# Fitting an antibody Fv to the ABM domain of sll1783

How can one antibody surface cover greasy side chains while also satisfying the charged and polar groups beside them? That is the problem posed by a mostly helical site on the ABM domain of sll1783, an uncharacterized protein from Synechocystis sp. Burying nonpolar surface generally helps, but a polar group stripped of water needs a new partner. All structures and binding outcomes here are computed, and none comes from an experiment.

Target sequence: IVVAGNIKVKPDKKEEFIALSQTFIEPSRSEPGCISYSFYEDETEDNSFLFFEVWRNRAALDYHFQTPYFHEFVEKSPDLLAKPAEIKI

Starting Fv: VH: EVQLVQSGAEVKKPGESLKISCKGSGYKFTSSWMGWVRQMPGKGLEWMGIILVFIDYIRYSPSFQGQVTISADKSITTAYLQWSSLKASDTAMYYCARNGYGGSSEELHWGQGTLVTVSS VL: DIVMTQTPLSSPVTLGQPASISCRSSQSVVDYKGNTYLYWLQQRPGQPPRLLIYEGSKRYSGVPDRFSGSGAGTDFTLKISRVEAEDVGVYYCMQTLQIPITFGGGTKVEIK

Numbering is sequential along each chain. Antibody residues carry VH or VL, and unlabelled residues belong to the target. Each mutant is made from, and compared with, the best design so far, called the reference.

In the starting model, CDR-H2 covers the nonpolar F65, F70, V74, I87 and I89 and reaches the charged R58 and D62. CDR-H1 lies against H71, V74 and E75, CDR-H3 meets Q66 and H71, and the VL loops gather around Y63.

## VH Y101F + VH E107L

What happens when CDR-H3 gives up a hydroxyl and a negative charge?

Result: The calculation has no real preference, so the reference stays. VH F101 rests on Q66 and H71 as the tyrosine does, which suggests that the hydroxyl adds little. Neither glutamate nor leucine at VH 107 keeps a lasting contact with the target.

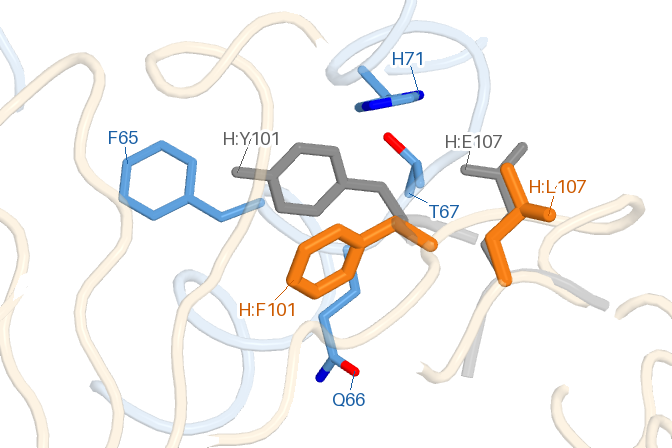
VH Y101F + VH E107L near F65, Q66, T67 and H71, with old side chains gray, new ones orange and target residues blue. These views use one predicted model apiece and draw its polar contacts as dashes; only those that persist from model to model count as bonds in the text.

## VH W33L

Does it matter if this CDR-H1 tryptophan shrinks to leucine?

Result: The swap is neither favored nor disfavored, and it is not kept. Both side chains only graze F65 and Q66, so the large ring probably has little contact to lose.

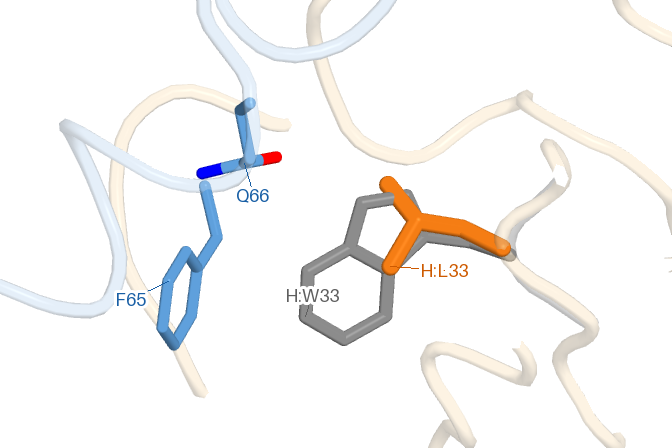
VH W33L beside target F65 and Q66.

## VH I55F

How does an aromatic ring compare with a branched side chain in CDR-H2?

Result: The mutant is favored by the calculation and becomes the reference. Like the isoleucine, VH F55 lies against F65 and I87. Neighbouring VH F54 now reaches I87 too, while VH Y57 loses its packing against R58. A broad, flat ring plausibly fills this nonpolar patch better.

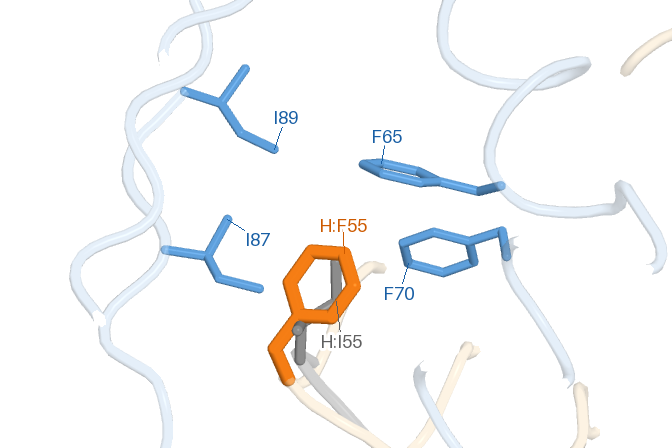
VH I55F with target F65, F70, I87 and I89.

## VH F55Y

What if that ring gains a hydroxyl?

Result: The prediction hardly moves, and phenylalanine stays. Tyrosine keeps F65 and I87 and adds F70, but VH F54 leaves I87, and VL L97 loses its contacts with Y63 and Q66. The ring common to both residues seems to be the useful feature.

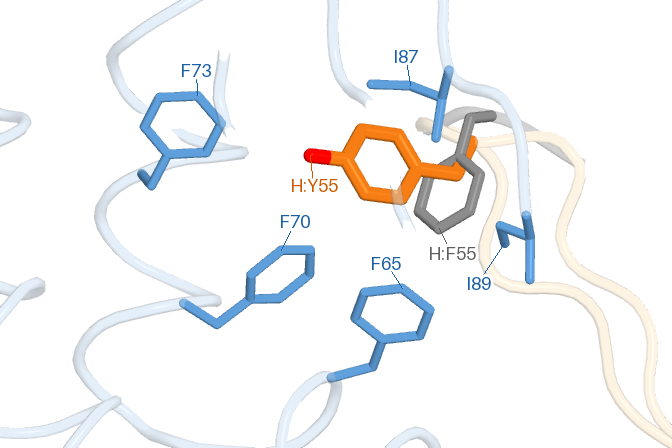
VH F55Y among target F65, F70, F73, I87 and I89.

## VL D31L

How does a nonpolar residue fare in place of this CDR-L1 aspartate?

Result: It comes out about level with the reference and is set aside. The aspartate both touches Y63 and hydrogen-bonds to it, whereas leucine can only touch it. A new hydrogen bond from VL Y37 to Q66 may help offset the loss.

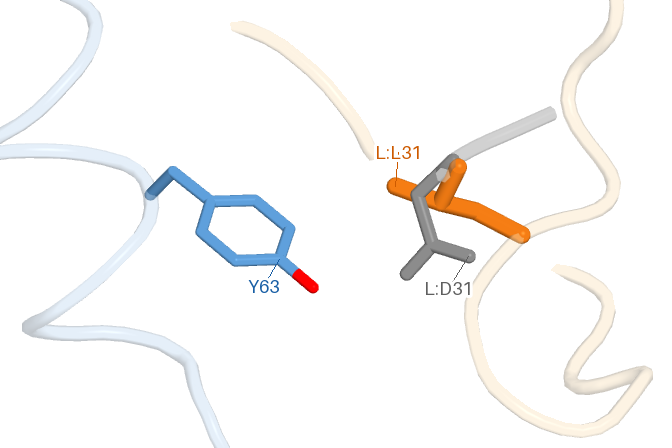
VL D31L next to target Y63.

## VH W33M + VH Y57M

What follows when two aromatic residues become flexible methionines?

Result: The pair is strongly disfavored by the calculation and is dropped. VH M33 settles against F65, which the tryptophan only brushes. VH M57 keeps F65 and trades I89 for I87, but it lacks the tyrosine's hydrogen bonds to R58 and D62. Those bonds are a likely cost, although this mutant cannot separate the two swaps.

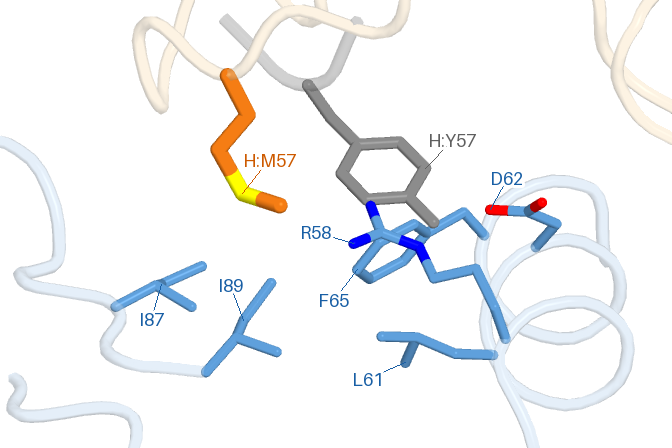
VH Y57M with target R58, L61, D62, F65, I87 and I89.

## VL I99M

Does a longer, unbranched side chain in CDR-L3 make a difference?

Result: The calculation favors it, and VL M99 joins VH F55 in the reference. Both isoleucine and methionine sit against D62. Elsewhere, the VH G100 backbone gains a hydrogen bond to H71, while VH L52 leaves F65 and F70 and VL L97 loses its backbone bond to Q66. Methionine may fit more easily, but the contacts do not clearly explain the gain.

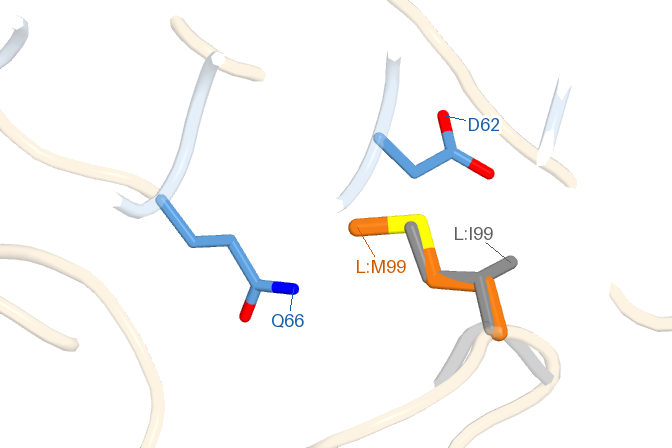
VL I99M near target D62 and Q66.

## VH Y101T

What if a small polar residue replaces this CDR-H3 ring?

Result: The computed outcome is much the same, so the reference stands. Tyrosine touches P68 and H71, while threonine reaches only H71, and the backbone hydrogen bond between VH G102 and Q66 disappears. With phenylalanine also tolerated earlier, this position appears permissive.

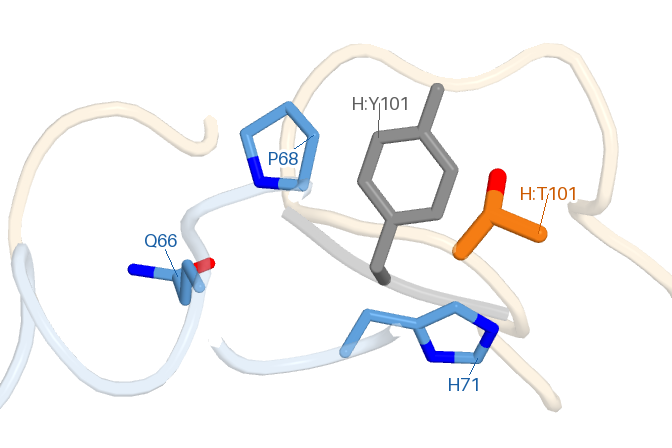
VH Y101T with target Q66, P68 and H71.

## VH K28D + VL Y32H

How does the site respond to a charge reversal in CDR-H1 and a smaller ring in CDR-L1?

Result: This mutant is heavily disfavored, and neither swap is kept. VH K28 lies against E75 and hydrogen-bonds to its backbone, whereas aspartate loses both interactions and puts a negative charge near that glutamate. VL H32 retains the tyrosine's contacts with P32 and Y63 but loses E31. The hydrogen bond from VH Y57 to R58 also goes. Charge repulsion is a reasonable suspect, though neither swap is tested alone.

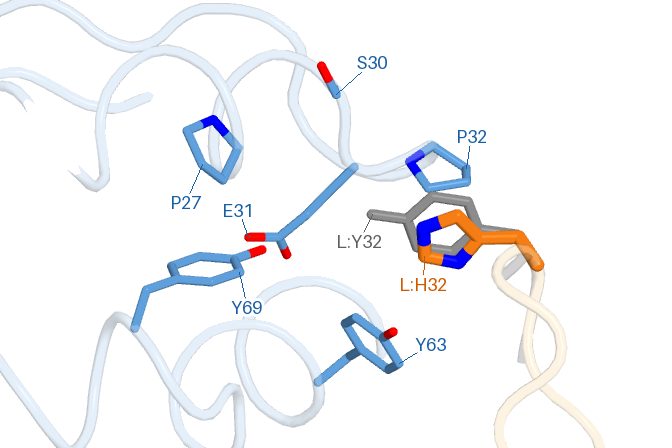
VL Y32H with target P27, S30, E31, P32, Y63 and Y69.

## VH Y57W

What does a larger aromatic residue do beside R58 and D62?

Result: The calculation disfavors it by a wide margin, so tyrosine remains. Tryptophan keeps F65, I89 and a hydrogen bond to D62, and adds packing against R58 and L61. The side-chain hydrogen bond to R58 is lost, although the VH I58 backbone picks one up, and VH F54 slips away from P78. Since methionine also lacks the bond to R58, tyrosine's size and hydroxyl appear particularly suited to this spot. Touching more of the target need not improve predicted binding.

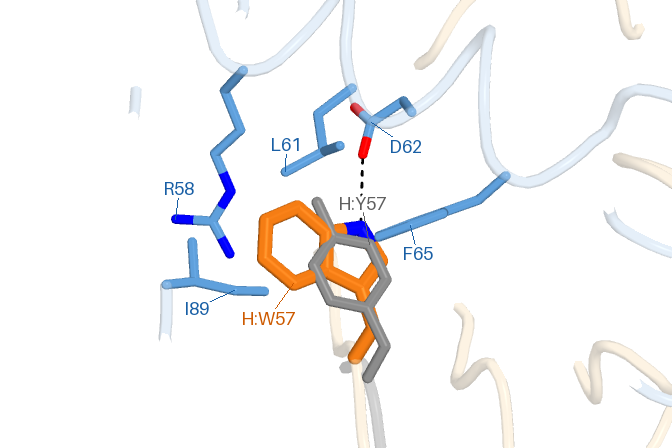
VH Y57W among target R58, L61, D62, F65 and I89.

## VH V53I

Does one extra carbon at this CDR-H2 position register?

Result: The calculation is essentially indifferent, and valine stays. Neither residue makes a steady contact with the target. Other contacts shift, with VH L52 regaining F65 and F70 and VH K28 losing its hydrogen bond to E75, and these changes may cancel.

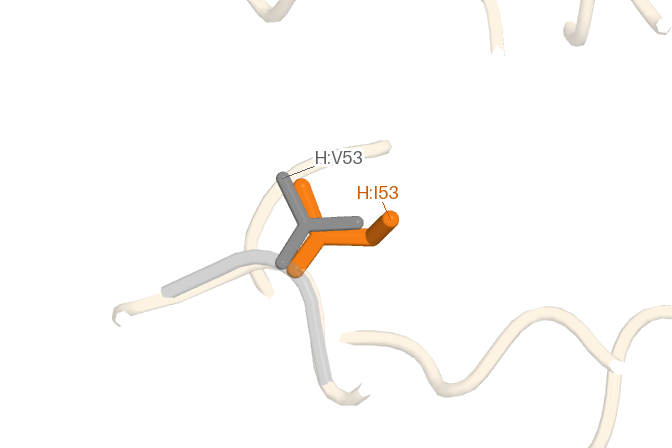
VH V53I, with no target residue close enough to be drawn.

## VH T30E + VL Y32H

What if the histidine swap is paired with a glutamate at VH 30?

Result: The combination is slightly disfavored and is left behind. VH T30 only skims V74, while the glutamate rests on P78, and VH K28 gains a salt bridge to D79. VL H32 again keeps P32 and Y63 and loses E31. The milder outcome suggests that VH K28D accounts for much of the earlier penalty, unless VH T30E is masking a cost of the histidine.

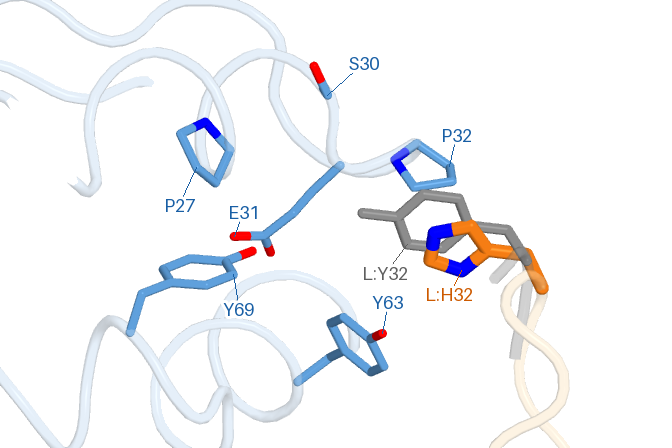
VL Y32H in this mutant, near target P27, S30, E31, P32, Y63 and Y69.

## VL Q98L + VL I101Y

What comes of changing two CDR-L3 residues that have no lasting contact with the target?

Result: The pair is slightly favored by the calculation, and both swaps enter the reference. VL L98 just brushes A59, and VL Y101 reaches far enough to hydrogen-bond to Q66. In CDR-H3, the backbone bond to Q66 passes from VH G102 to VH G103. Giving the glutamine another polar partner could explain the gain, but neither swap can be credited alone.

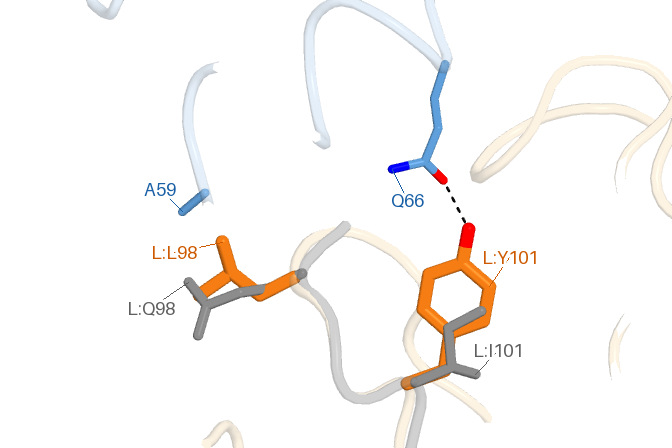
VL Q98L + VL I101Y with target A59 and Q66.

## VH S31Q

How does a longer polar side chain suit this CDR-H1 position?

Result: Neither version is clearly favored, so serine is retained. Glutamine keeps the contacts with V74 and E75 but loses the backbone hydrogen bond to H71, which therefore seems dispensable here.

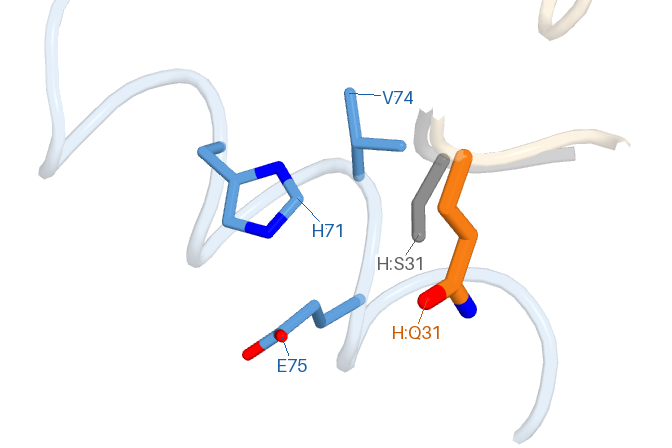
VH S31Q beside target H71, V74 and E75.

## VH R59Y + VL Y37L

What happens when a CDR-H2 arginine becomes tyrosine and a CDR-L1 tyrosine becomes leucine?

Result: The mutant is disfavored by the calculation, and the reference holds. VH R59 presses against R58 and D62 and forms a salt bridge with D62, while tyrosine hardly reaches either. VL L37 loses the faint contact that VL Y37 has with Y63. The salt bridge probably outweighs the repulsion between VH R59 and R58, though the VL swap may share the cost.

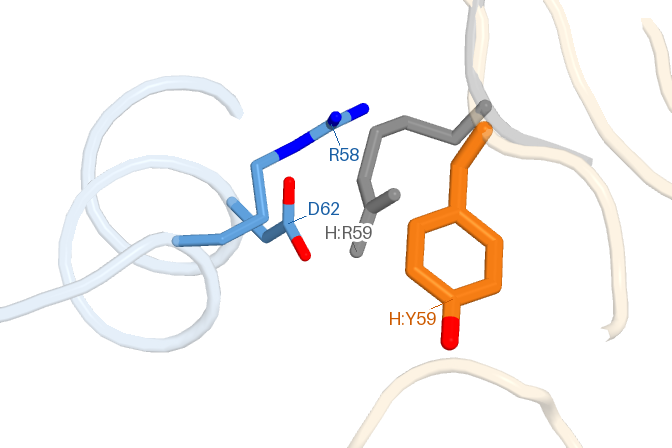
VH R59Y near target R58 and D62.

## The final design and what the site asks for

The best design carries VH I55F + VL Q98L + VL I99M + VL I101Y. The calculation strongly favors it over the start, and its interface is predicted with confidence.

Final Fv: VH: EVQLVQSGAEVKKPGESLKISCKGSGYKFTSSWMGWVRQMPGKGLEWMGIILVFFDYIRYSPSFQGQVTISADKSITTAYLQWSSLKASDTAMYYCARNGYGGSSEELHWGQGTLVTVSS VL: DIVMTQTPLSSPVTLGQPASISCRSSQSVVDYKGNTYLYWLQQRPGQPPRLLIYEGSKRYSGVPDRFSGSGAGTDFTLKISRVEAEDVGVYYCMQTLLMPYTFGGGTKVEIK

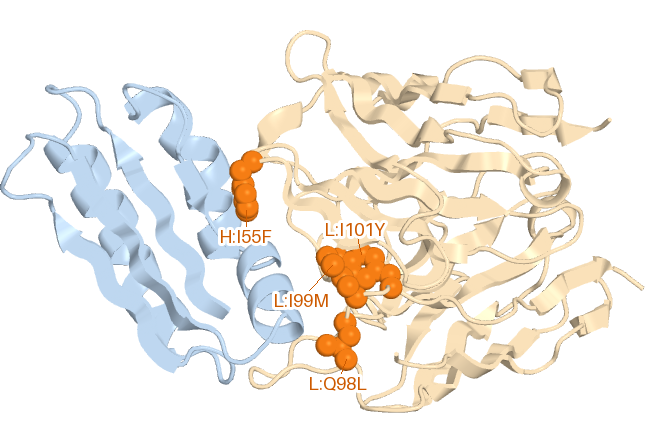
The whole final complex, with the target pale blue, the binder pale orange and side chains that differ from the start as orange spheres.

The predictions favor an interface built on CDR-H2. They prefer an aromatic ring at VH 55, either phenylalanine or tyrosine, over F65, F70 and I87, with VH F54 alongside on V74 and P78. Where that patch meets charged residues, they favor tyrosine at VH 57, hydrogen-bonded to R58 and D62, and probably arginine at VH 59 to pair with D62.

In CDR-L3, methionine is favored at VL 99, and leucine at VL 98 together with tyrosine at VL 101 adds a little. VL D31, VL Y32 and VL L97 surround Y63. There is more freedom at VH 31, VH 33, VH 53, VH 101 and VL 31, each of which accepts a replacement with little predicted change.

The predictions argue most directly against tryptophan at VH 57. From paired swaps, they also caution against methionine there, an acid at VH 28 facing E75, loss of the positive charge at VH 59 and, more tentatively, histidine at VL 32. Overall, they favor filling the nonpolar patch while preserving partners for the charged residues around it.